User: An aspartate sits among leucines and valines on a helical face of this MerR family transcriptional regulator from Myxococcia. What does a nanobody need to fit there?

Target: MSRRVRITEVLTFLGVDRGELLESLREEGLFEADELPPEEAEELRVAAVLMQDLGVNAAGVEVVLRLRRRLMLLQGAAEEALRRRALDERGPRRR

Starting nanobody: DVQLQASGGGSVQAGGSLRLSCVASQNISGFLLLGWYRQVPGSQRERVALIFEGLIIYAGSVEGRFTISRDNAKNSIYLQMNNLKPEDSAVYYCRAVPRGFYWGQGTQVTVSS

Modelled complex:
Amino acid sequence: MSRRVRITEVLTFLGVDRGELLESLREEGLFEADELPPEEAEELRVAAVLMQDLGVNAAGVEVVLRLRRRLMLLQGAAEEALRRRALDERGPRRR
Amino acid sequence: DVQLQASGGGSVQAGGSLRLSCVASQNISGFLLLGWYRQVPGSQRERVALIFEGLIIYAGSVEGRFTISRDNAKNSIYLQMNNLKPEDSAVYYCRAVPRGFYWGQGTQVTVSS
Repeated sequence: MSRRVRITEVLTFLGVDRGELLESLREEGLFEADELPPEEAEELRVAAVLMQDLGVNAAGVEVVLRLRRRLMLLQGAAEEALRRRALDERGPRRR
Repeated sequence: DVQLQASGGGSVQAGGSLRLSCVASQNISGFLLLGWYRQVPGSQRERVALIFEGLIIYAGSVEGRFTISRDNAKNSIYLQMNNLKPEDSAVYYCRAVPRGFYWGQGTQVTVSS
């Protein structure tokens, strides 16, 4: 049971008059629900920055969000591999 | 709320350098966006250099000449501007996006021929 956030609260927090931004995203099938789990609310923040600050259109947002999710999975795998190396480093102190 | 204070602007001859600073009122670790924008009167505000999700992005007109950096311990972001040109003259603004949108006070940069 994840805590949910209303889309209007996220958009208000990001700035007023975001109706065109949300409409564009929904035309691409993004953020259709009125309440979002926290992970999706963070993606909405990312989407808003991409469109407003970087000039990315809604179709490009979908691509970026997919790539971002894959990057986060790869970063998690890399962090786990580094943690395993730290356990192996106990050996270098032995002859 | 996040308050941003920009400083370091001024006048410099073409080819010169300036370093801009922006201090945030809160911890900037994990911010979605940190960056610098500039505006010439009569034009829209344009991006100059951004840190977005750990990625650094420059406007093509400043790449190779400007460097954005940050110091999370001091809640600060910086813009090192080298080899300045007259077309870099503008009011420079810092921006930080944590959970809301905040614009800092701008600082004027003037580059003469």

Model: All structures and binding effects here come from computation, not measurement. Numbering runs sequentially along each chain, without an antibody scheme. Each design is compared with the baseline, the best so far, initially the starting nanobody.

User: What comes of R to I at position 99 and F to V at position 101, in CDR3?

Model: Predicted binding is essentially unchanged, so the baseline stays. Neither nanobody can be placed reliably on the target, leaving no contacts to interpret.

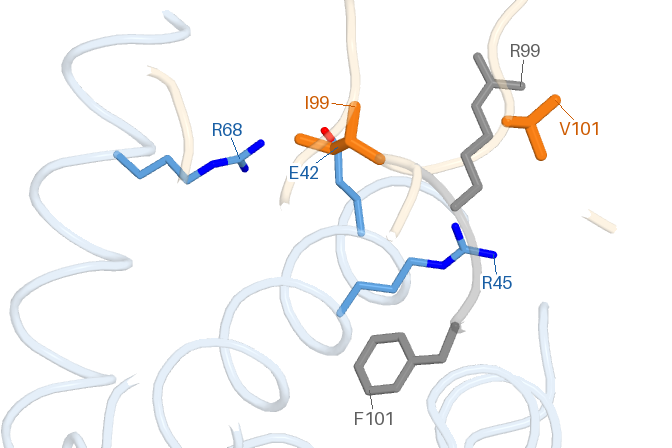
Replacements at 99 and 101, with the old binder laid onto the new pose, show old side chains in gray, new ones in orange, and target E42, R45 and R68 in blue. Only one of the repeated predictions is pictured each time, with dashes for its possible hydrogen bonds; the text follows the consensus of the predictions, so the two can differ.

User: And P to S at position 98, also in CDR3?

Model: This design is expected to be a much stronger binder and becomes the baseline. It takes a definite pose, although S98 only grazes target R45. Proline restricts the backbone, so removing it may let the loop adopt a shape that fits.

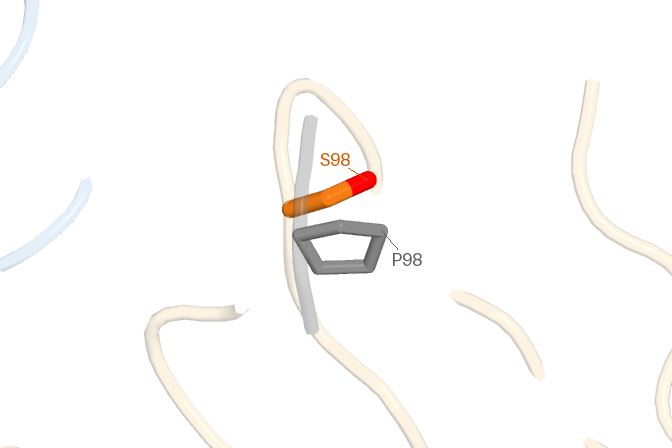
P to S at position 98 is shown, with no target residue near enough to draw.

User: What about S to K at position 98, R to I at 99 and F to V at 101?

Model: The prediction is a stronger binder, and all three replacements carry forward. K98 still grazes target R45, and I99 rests on target F13 as arginine did. V101 keeps target L14 but gives up phenylalanine's contacts with A48, V49 and Q52, while binder R95 stops packing against target D53. These contacts don't explain the gain, and no single replacement can take the credit.

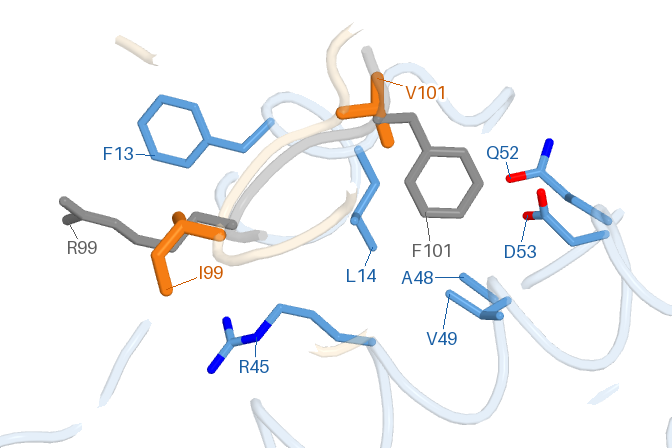
Replacements at 99 and 101 appear with target F13, L14, R45, V49 and Q52.

User: How about G to N at position 30 in CDR1, E to L at 53 in CDR2, and I to R at 99?

Model: A much weaker binder is expected. Binder E53 forms a salt bridge with target R68, which leucine cannot do. The pose shifts, L53 just brushes target L44 and L65, R99 has no lasting contact, and binder L32 leaves target V49. Position 30 has no stable partner either way.

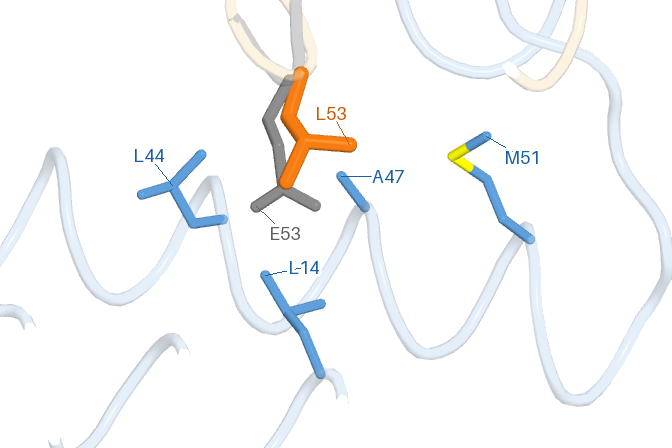
E to L at position 53 appears with target L14, L44, A47 and M51, the old binder laid onto the new pose.

User: What of E to Q at position 53 and I to V at 57, both in CDR2?

Model: That is expected to be a weaker binder. Q53 hydrogen-bonds to target R68 in place of the salt bridge, and V57 still lies against target L54 with one carbon fewer. Either the lost charge or the smaller side chain could be responsible.

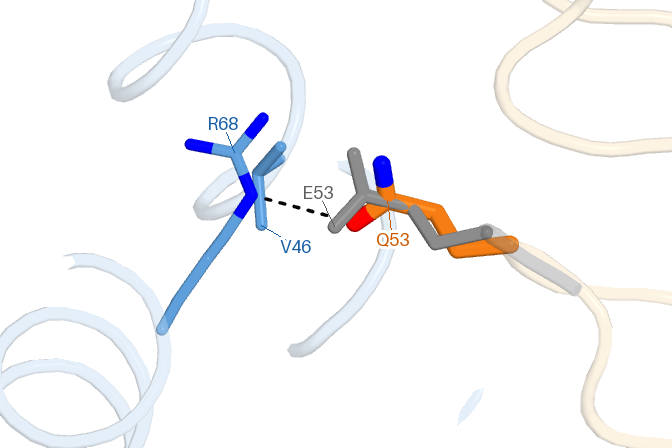
E to Q at position 53 is drawn with target V46 and R68.

User: And L to V at position 50 in CDR2, with V to S at 97 and I to L at 99 in CDR3?

Model: Predicted binding is far weaker. V97 sits against target V49, which the small, polar serine hardly reaches. L99 leans on target R45 instead of F13. Binder position 50, already only skimming target D53 and L54, now skims just L54. Reduced hydrophobic cover over V49 is one plausible cause.

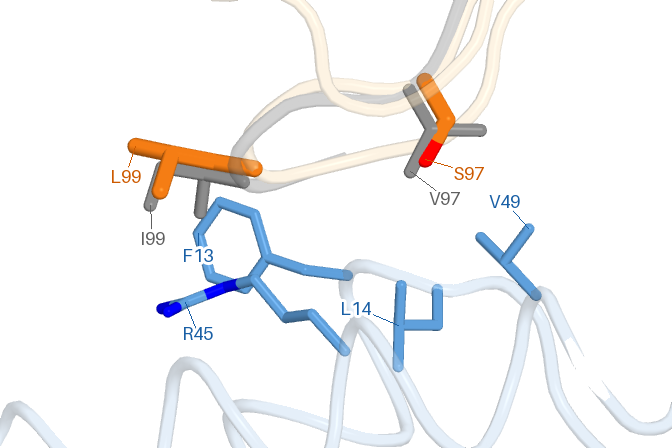
Replacements at 97 and 99 appear beside target F13, L14, R45 and V49.

User: What does L to N at position 32, in CDR1, do alone?

Model: It is expected to make a much weaker binder. L32 nestles against target R45, V46 and V49, whereas with asparagine no reliable pose emerges. The two side chains are similar in size, which suggests that this valine-lined patch needs a nonpolar partner.

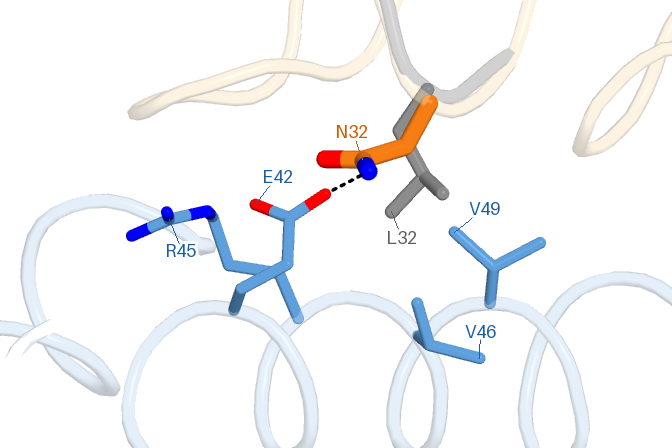
L to N at position 32 is shown with target E42, R45, V46 and V49.

User: How about L to K at position 33, in CDR1, and V to F at 101?

Model: Again the expectation is a much weaker binder. In the baseline, L33 lies against target V49 and D53, and V101 against L14, but this design has no settled pose. An earlier baseline accommodates F101, so suspicion falls on lysine, whose charge may suit V49 poorly despite the nearby aspartate.

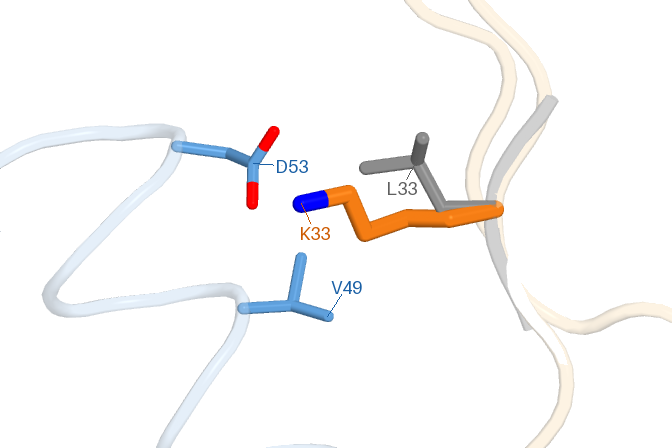
L to K at position 33 appears with target V49 and D53, the variant laid onto the earlier design's pose.

User: What about L to Q at position 32 with I to L at 57?

Model: This pair is also expected to bind far more weakly. The pose that holds L32 on the target valines and I57 on target L54 gives way to an uncertain one. That echoes asparagine at 32, though the replacement at 57 may contribute.

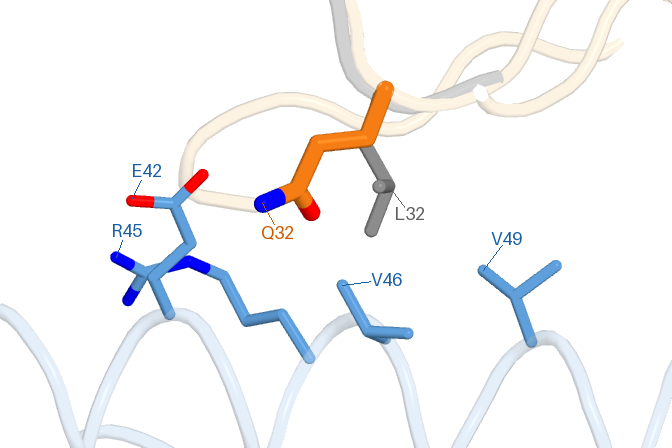
L to Q at position 32 is drawn with target E42, R45, V46 and V49.

User: And E to D at position 53, I to E at 99 and V to Y at 101?

Model: The result is a weaker predicted binder. The binder's new aspartate keeps the salt bridge to target R68, and Y101 retains target L14 while adding a backbone-to-backbone hydrogen bond with F13. However, E99 only brushes target F13, L14 and R45. Looser packing there, or aspartate's shorter reach, may outweigh the new bond.

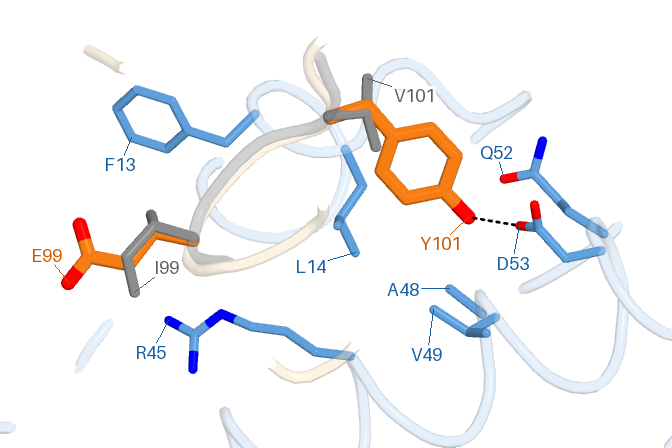
Replacements at 99 and 101 are shown with target residues including F13, L14 and R45.

User: What happens with L to Y at position 33 and E to Q at 53?

Model: Together they are expected to give a much weaker binder. Y33 still meets target V49 and D53, but Q53 trades the salt bridge with target R68 for a hydrogen bond, and binder I57 comes off target L54. The bulky ring may disturb neighboring packing.

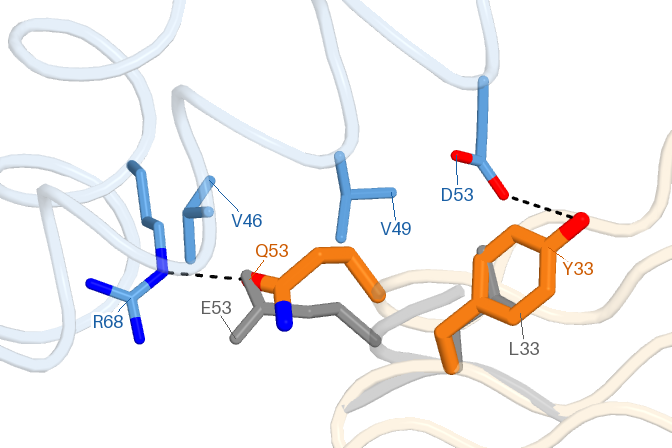
Replacements at 33 and 53 appear with target V46, V49, D53 and R68.

User: And L to V at position 33 with E to K at 53?

Model: Modelled binding weakens sharply. The shorter V33 keeps target V49 but loses D53, and binder V97 loses its packing on V49. K53 merely grazes target E42, and the bridge to R68 is gone. Although glutamate sits near the like-charged E42, pairing with R68 seems to be worth that cost.

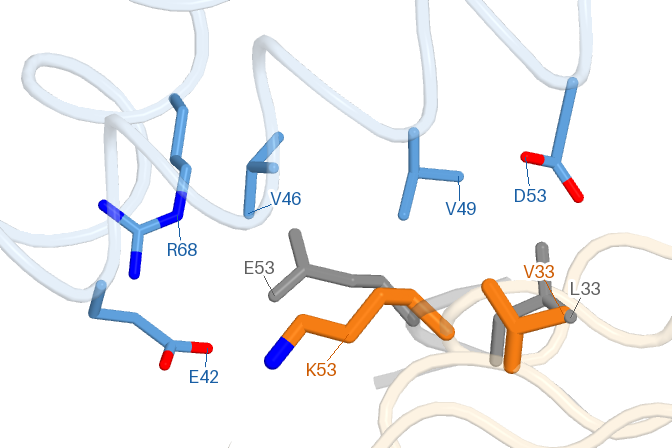
Replacements at 33 and 53 are drawn with target E42, V46, V49, D53 and R68.

User: What about L to I at position 32 and V to A at 101?

Model: This is expected to be a stronger binder, and it becomes the baseline. I32 keeps target R45, V46 and V49 and also reaches E42. A101 stays on target L14 and gains a backbone-to-backbone hydrogen bond with F13. Elsewhere, binder F52 gains packing on target V46 and binder R95 regains it on target D53, while binder R47 leaves target L54. Different branching at 32 and less bulk at 101 may seat the loops better, but their effects can't be separated.

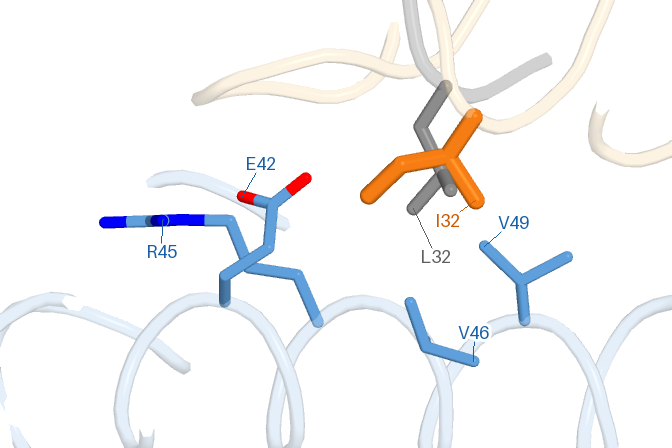
L to I at position 32 appears with target E42, R45, V46 and V49.

User: How about I to V at position 32, E to D at 53 and A to V at 101?

Model: A far weaker binder is predicted. V32 no longer reaches target E42, V101 lacks the backbone bond to target F13, and binder L33 and R95 both stop packing against target D53. The bridge to target R68 survives, so several small losses of fit may be adding up.

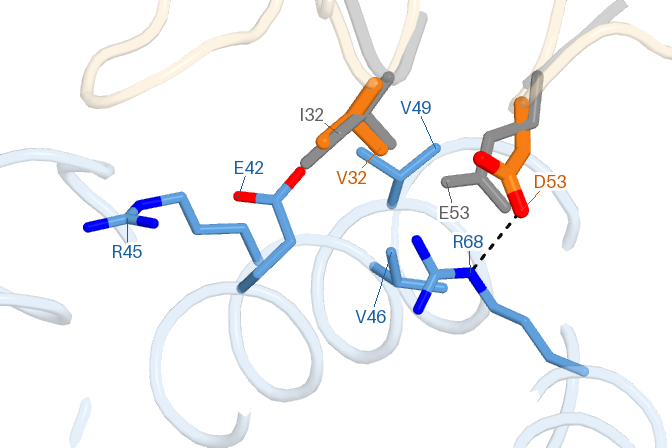
Replacements at 32 and 53 are shown with target E42, R45, V46, V49 and R68.

User: What of L to M at position 33 and R to S at 95, in CDR3?

Model: That design is expected to be a much weaker binder, and it has no dependable pose. In the baseline, R95 forms a salt bridge with target D53, which L33 also touches. Serine offers neither the charge nor the reach, although flexible methionine could share the blame.

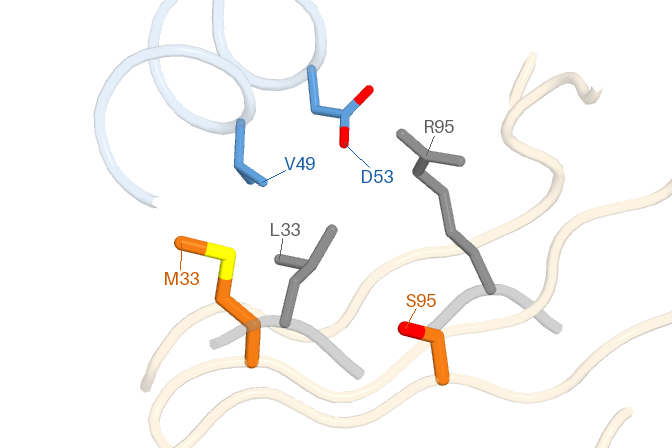
Replacements at 33 and 95 appear beside target V49 and D53.

User: And I to N at position 99 alone?

Model: It is expected to bind about equally well, so the baseline stays. I99 rests on target F13 and R45, while asparagine only skims them and L14. Close packing here appears dispensable.

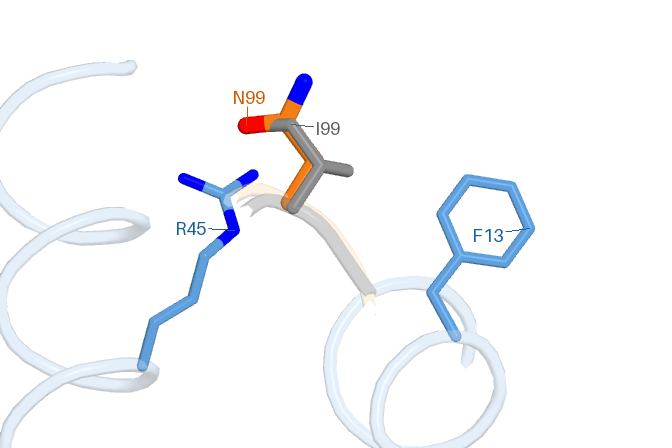
I to N at position 99 is drawn with target F13 and R45.

User: What about I to T at position 99 and G to S at neighboring 100?

Model: Predicted binding is about level, and neither replacement is kept. T99 holds target R45 but releases F13. S100 settles against F13, where glycine only brushes F13 and L14, so one position may compensate for the other.

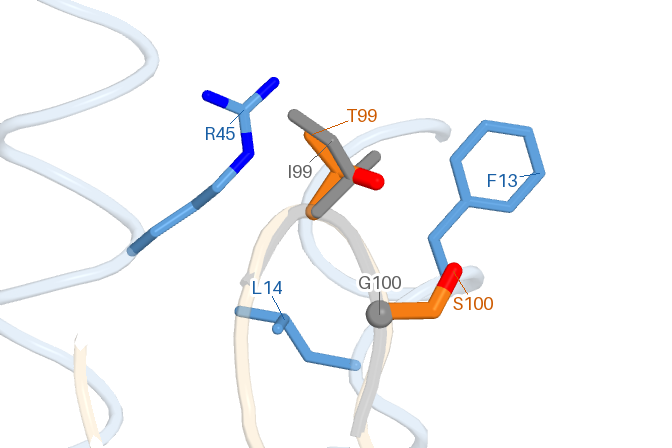
Replacements at 99 and 100 are shown with target F13, L14 and R45.

User: Which design is best overall?

Model: It is the one carrying I32, K98, I99 and A101: DVQLQASGGGSVQAGGSLRLSCVASQNISGFILLGWYRQVPGSQRERVALIFEGLIIYAGSVEGRFTISRDNAKNSIYLQMNNLKPEDSAVYYCRAVKIGAYWGQGTQVTVSS

Its interface is confidently modelled, and it is expected to be a much stronger binder than the starting nanobody.

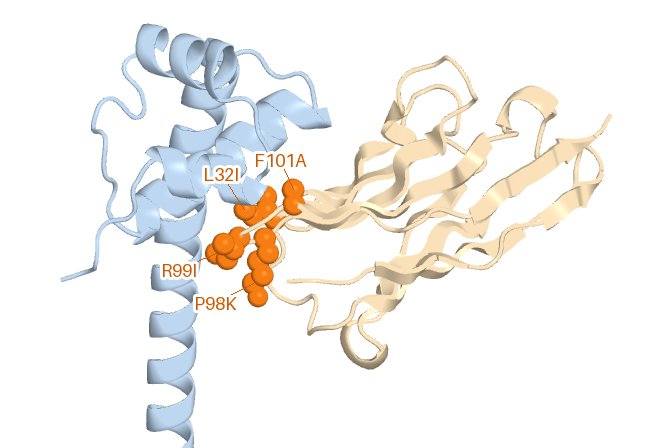
The final complex shows the target in pale blue, the binder in pale orange, and side chains that differ from the start as orange spheres.

User: So what does this target want from a binder?

Model: The predictions favor a closely fitted hydrophobic center. Binder I32, L33, F52 and V97 gather around target V49, and F52 and I57 cover target L54. Around that center, binder E53 pairs with target R68, while binder R95 pairs with target D53, which also accepts a hydrogen bond from framework Y37. F52 and Y37 are never replaced, so their roles rest on contacts alone.

In CDR3, the predictions favor serine or lysine over proline at 98, and alanine at 101 suits target F13 and L14 when combined with I32. Position 99 tolerates neutral polar residues. They disfavor polar side chains at 32 and, judging from combined replacements, swapping out L33, shortening E53, making position 97 polar, or removing the charge that E53 or R95 supplies.